# Editing a minibinder against ATP synthase subunit delta

The target was ATP synthase subunit delta from Flavobacterium.

Target sequence: MSGTRATIRYAKAFLDLAISAGNEPEVYKDMALISSTINSNEELSSFIQNPTISVSLKQSALTEVFASATGLTKSLFRLLFENKRFEILADIVSQYVLMSDENNGFQVVTVTTAIAMDAVLEAKVSDKIKEFSDKKITIVNTIDPAIIGGFILRIGDKEYNASVANRLQVLKRELSN

Starting binder: MKKSSSTREFAAAIALVSEILRGSPEDAVKELERLRPKLSPEEYKRAQRVLRIFAKARKEAKQ

All structures and outcomes here were predicted by computer rather than measured experimentally.

## Trial 1: S18F, R46H, A57Q

In binder helix 1, Ser18 hydrogen-bonded to target Asn41. In helix 3, Arg46 met target Glu64 and Ala67, and Ala57 met target Phe47 and Leu57.

The variant scored level with the starting design, which remained the reference (the best design so far). Phe18 reached target Asn41, Leu44 and Val65, His46 replaced a salt bridge with a hydrogen bond, and Gln57 kept the same neighbors. The binder also shifted and lost other helix 1 contacts, perhaps cancelling any gain.

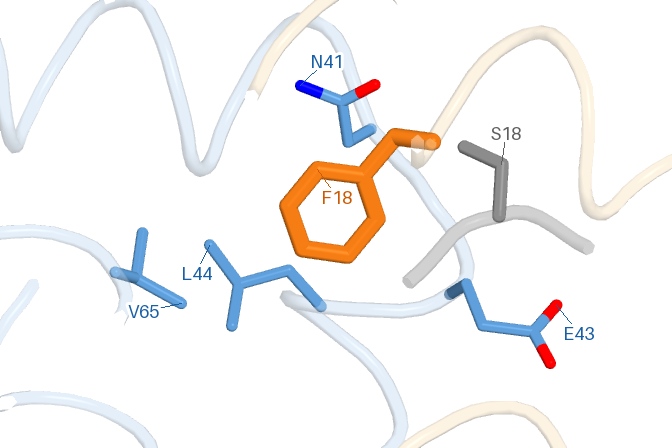
S18F is shown with the old side chain gray, the new one orange, and target Asn41, Glu43, Leu44 and Val65 blue. Dashes in these pictures mark polar contacts in a single prediction; the text counts only contacts that most of the models share.

## Trial 2: R46Q, R49M

Both binder arginines, in helix 3, formed salt bridges with target Glu64. Predicted affinity fell sharply, and the variant could not be placed reliably. Removing both positive charges probably left that carboxylate without a partner.

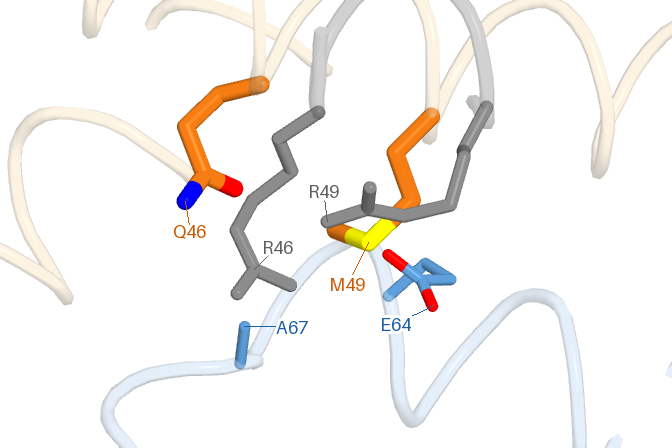
R46Q and R49M are overlaid on the earlier pose near target Glu64 and Ala67.

## Trial 3: I53Q

Binder Ile53, in helix 3, nestled among target Leu57, Ser60, Ala61 and Glu64. This single edit was predicted to bind far worse, with no dependable binding mode. A polar amide likely suited this partly hydrophobic patch poorly.

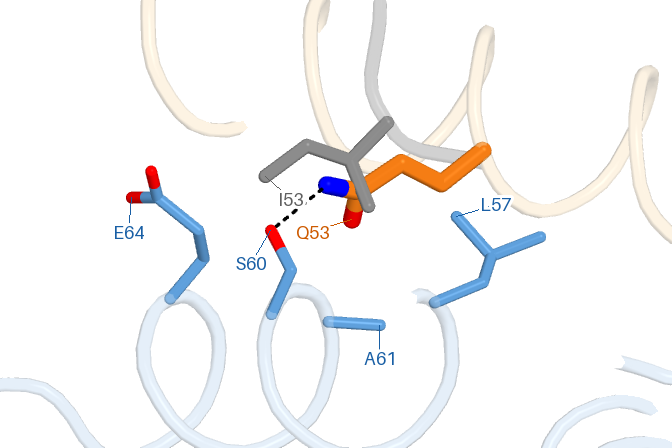
I53Q appears with target Leu57, Ser60, Ala61 and Glu64.

## Trial 4: I14Y, L21N

Along binder helix 1, Ile14 rested against target Thr37 and Leu21 against target Glu43. The pair underperformed in silico, and its placement was uncertain. Tyrosine may have been too bulky, or asparagine too short and polar.

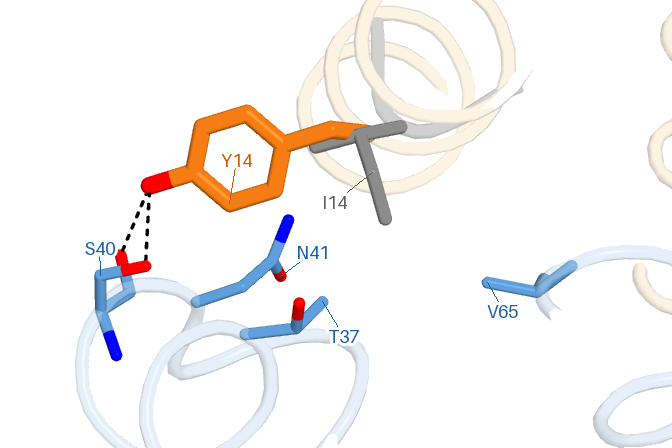
I14Y appears with target Thr37, Ser40, Asn41 and Val65.

## Trial 5: S18K, E60Q

Binder Ser18 hydrogen-bonded to target Asn41, while Glu60, late in helix 3, bonded to target Ser54 and touched Leu57.

Predicted affinity rose substantially, making this the new reference. Lys18 still bonded to Asn41. Gln60 kept the bond to the Ser54 backbone, added a backbone-mediated one to target Thr52 and met target Ile53. A closer fit to that loop may have helped, as may a more positive binder facing target Glu43 and Glu64.

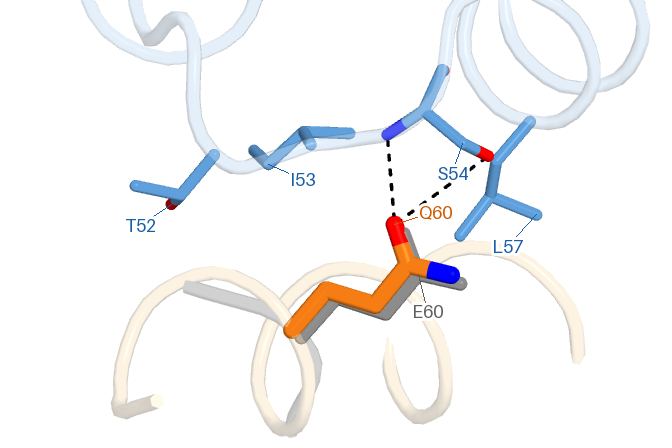
E60Q appears with target Thr52, Ile53, Ser54 and Leu57.

## Trial 6: L21A, R22Y, F54A

Binder Leu21 and Arg22 lay against target Glu43, the arginine forming a salt bridge. Phe54, in helix 3, touched target Leu44, Phe47, Ala61 and Val65.

The variant scored far below the reference and had no trustworthy placement. Losing a charge pair and much hydrophobic bulk together left several plausible causes.

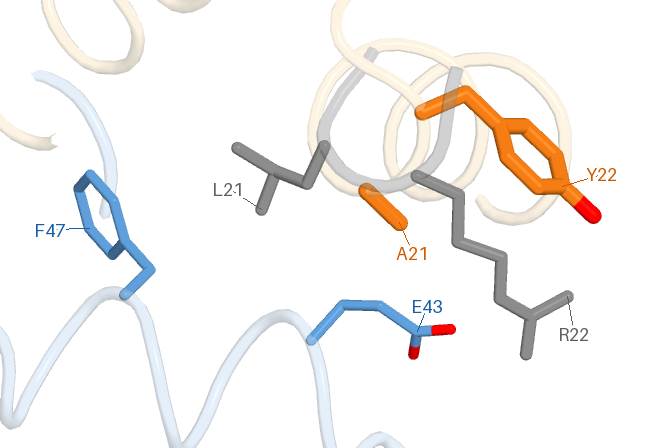
R22Y and L21A are overlaid on the earlier pose near target Glu43 and Phe47.

## Trial 7: F54L

Binder Phe54 spanned the hydrophobic pocket of target Leu44, Phe47, Ala61 and Val65. Leucine was predicted to diminish binding severely. It reached only Phe47, and neighboring binder residues lost contacts too. Hydrophobicity alone seemed insufficient without the ring's size and shape.

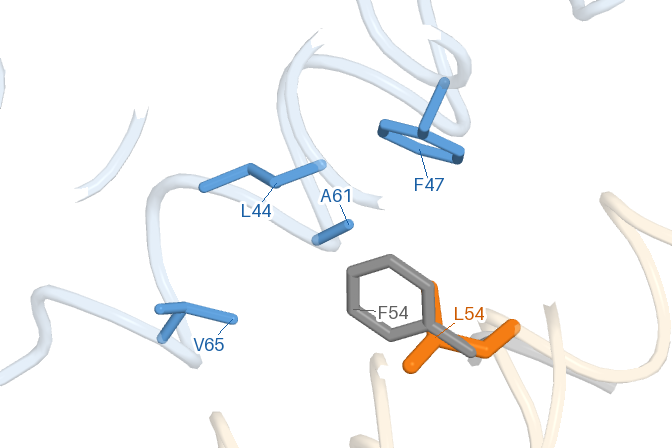
F54L appears with target Leu44, Phe47, Ala61 and Val65.

## Trial 8: E9F

Binder Glu9, in helix 1, had no consistent contact with the target. The edit outperformed the reference in silico and was carried forward. Phe9 only grazed target Glu64, Val65 and Ala67, so contacts hardly explained the gain. Removing a negative charge near Glu64 may have mattered.

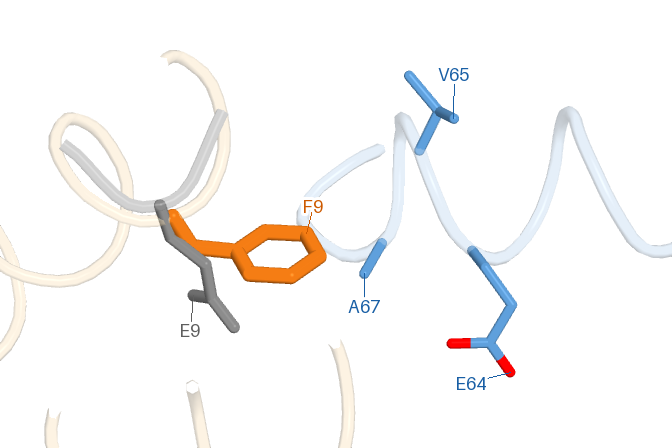
E9F appears with target Glu64, Val65 and Ala67.

## Trial 9: F10D, I53T

Binder Phe10, in helix 1, covered target Leu33, Thr37, Val65 and Phe66, while binder Ile53 met target Ser60, Ala61 and Glu64.

The variant was predicted to bind much worse. Asp10 merely skimmed the surface, Thr53 no longer reached Glu64, and binder Lys18 and Arg46 lost polar interactions. A carboxylate on a hydrophobic patch was probably costly, though the smaller threonine could share responsibility.

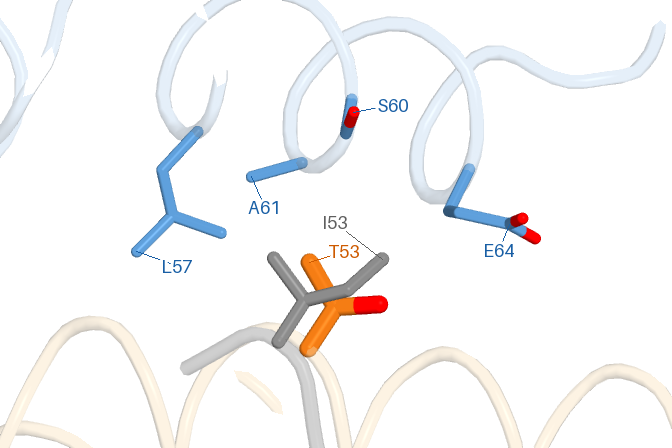
I53T appears with target Leu57, Ser60, Ala61 and Glu64.

## Trial 10: F54M, Q60S, A61T

Binder Phe54 occupied its pocket, Gln60 bonded to the target's Thr52–Ser54 loop, and binder Ala61 touched target Ile53.

Predicted affinity fell steeply. Thr61 kept its contact, but Ser60 lost the hydrogen bonds and Met54, like leucine, reached only target Phe47. An underfilled pocket and a looser hold on the loop may both have contributed.

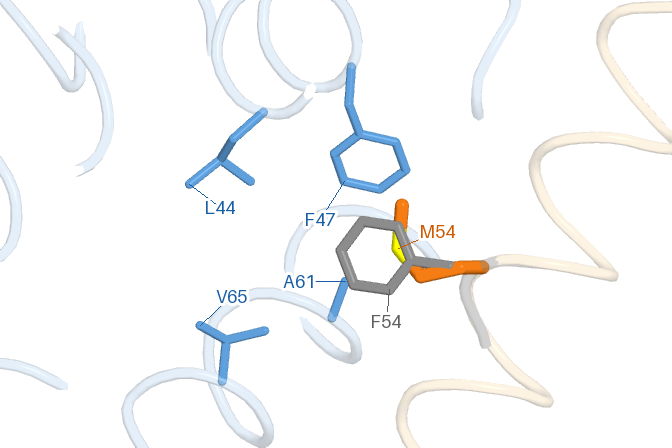
F54M appears with target Leu44, Phe47, Ala61 and Val65.

## Trial 11: S6E, K56E

Binder Ser6, early in helix 1, brushed target Ser68, and Lys56, in helix 3, leaned on target Leu57.

The variant scored about even with the reference and was not kept. Glu6 met Ser68 more fully and Glu56 still touched Leu57, presumably through its carbon chain. Binder Arg46 lost its salt bridge without evident net cost.

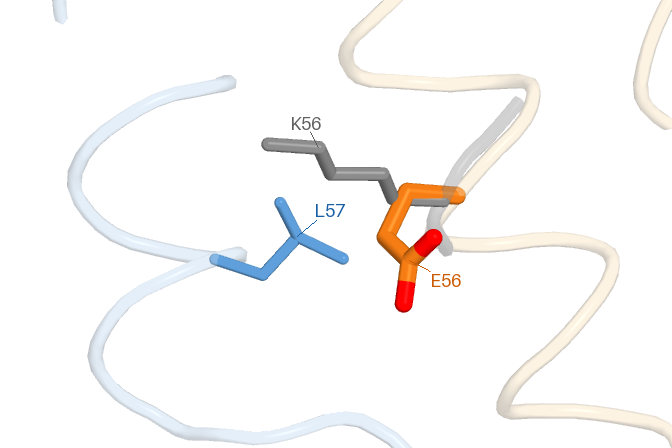
K56E appears beside target Leu57.

## Trial 12: S6E, A13K, I14V

In binder helix 1, Ser6 brushed target Ser68, Ala13 made no lasting contact, and Ile14 touched target Thr37.

Together the edits were predicted to boost binding, and all three entered the reference. Glu6 and Val14 made only light contact, whereas Lys13 lay against target Val65 and hydrogen-bonded to the backbones of Glu64 and Val65. Lysine suits exposed carbonyls at a helix end, making it a plausible contributor, though it was never tested alone.

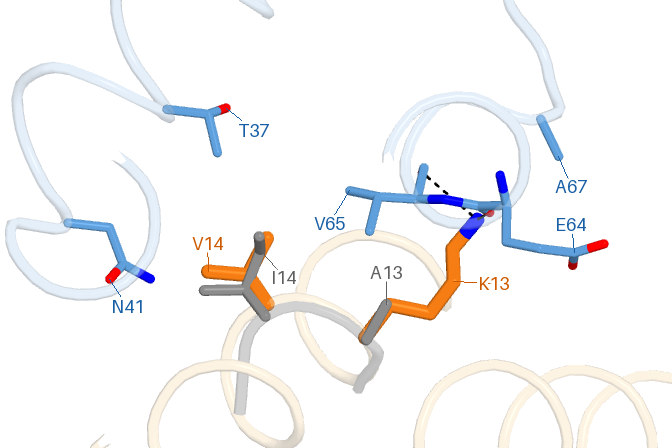
A13K and I14V appear with target Thr37, Asn41, Glu64, Val65 and Ala67.

## Trial 13: K18R, L21A

Binder Lys18 rested on target Asn41, and Leu21 on target Glu43. The pair underperformed by a wide margin in silico. Arg18 moved to Glu43, which Ala21 still touched, while binder Arg22 lost its close packing there. The arginines may have competed, or alanine may have offered too little surface.

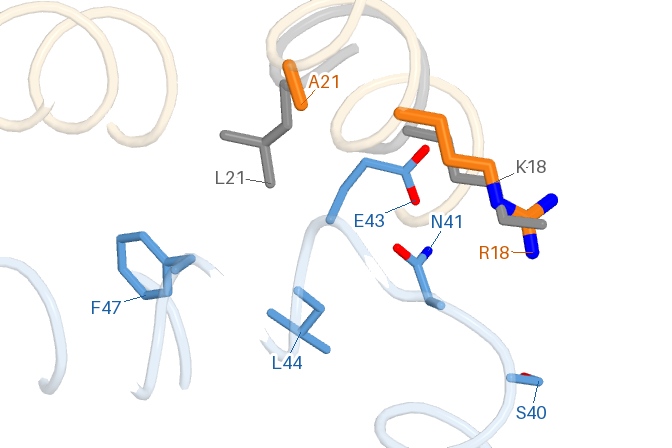
K18R and L21A appear with target Ser40, Asn41, Glu43, Leu44 and Phe47.

## Trial 14: K18H, R22H, F54I

Binder Lys18 met target Asn41, Arg22 paired with target Glu43, and Phe54 filled the hydrophobic pocket. This variant scored well below the reference, with no reliable docked structure. Mostly neutral histidines would replace the positive charges poorly, and isoleucine probably shared leucine's shortcomings.

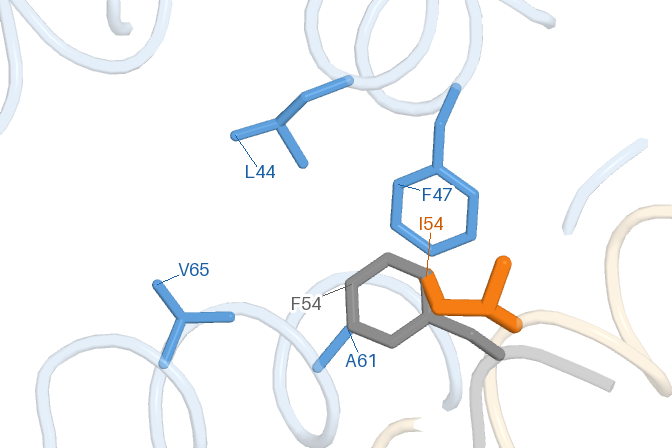
F54I appears with target Leu44, Phe47, Ala61 and Val65.

## Trial 15: V14A, Q60E

Binder Val14 lightly touched target Thr37 and Asn41, while Gln60 engaged target Thr52, Ile53 and Ser54.

The edits were predicted to diminish binding greatly. Ala14 lost steady contact, and Glu60 kept the Ser54 backbone bond but traded Thr52 and Ile53 for target Leu57. This mirrored trial 5 and suggested a preference for glutamine, although neither trial isolated it.

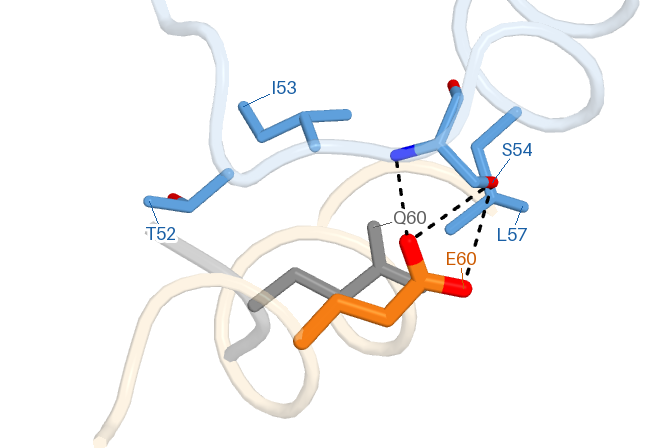
Q60E appears with target Thr52, Ile53, Ser54 and Leu57.

## Trial 16: L16I, K56E

Binder Leu16, in helix 1, had no regular target partner, and Lys56 touched target Leu57. Predicted affinity held steady, so the reference stayed. Ile16 remained off the interface and Glu56 kept the Leu57 contact, again suggesting that charge mattered little there.

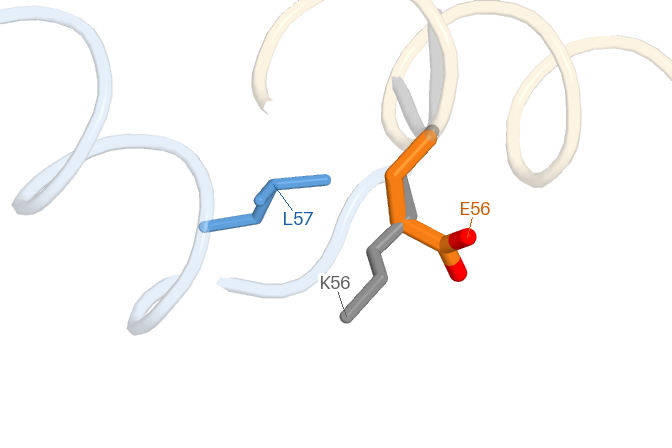
K56E is drawn next to target Leu57.

## The resulting design

The best design came from trial 12 and carried S6E, E9F, A13K, I14V, S18K and E60Q. It was predicted to bind far better than the starting design, with a confidently modelled interface.

Final binder: MKKSSETRFFAAKVALVKEILRGSPEDAVKELERLRPKLSPEEYKRAQRVLRIFAKARKQAKQ

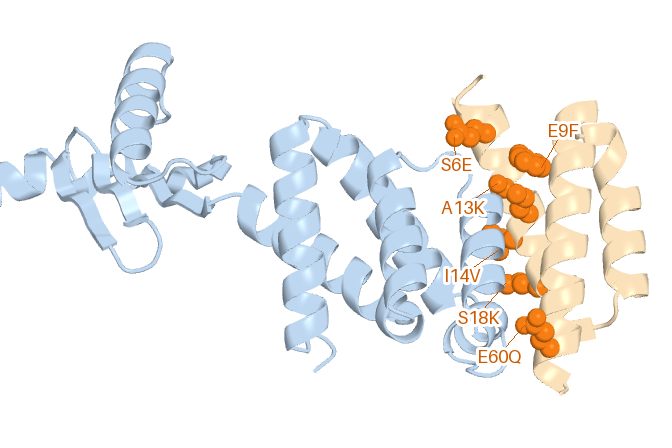
The whole final complex is shown with the target pale blue, the binder pale orange and the changed side chains as orange spheres.

## What this target wants from a binder

The predictions favored a hydrophobic center: binder Phe54 in the pocket of target Leu44, Phe47, Ala61 and Val65, with binder Ile53 alongside. Single edits supported both. Binder Phe10, over target Leu33 and Phe66, and binder Leu21 also looked worth keeping, though they were only changed in combination.

Around that center, the better designs placed binder Arg22 against target Glu43, Arg49 against Glu64, Lys18 by Asn41, Lys13 at the backbone of Glu64 and Val65, and Gln60 on the Thr52–Ser54 loop. Phenylalanine was preferred to glutamate at binder position 9, while positions 6, 16 and 56 appeared tolerant.

The predictions argued against smaller side chains at binder position 54, polar ones at 10 or 53, and stripping away the positive charges facing the target's glutamates.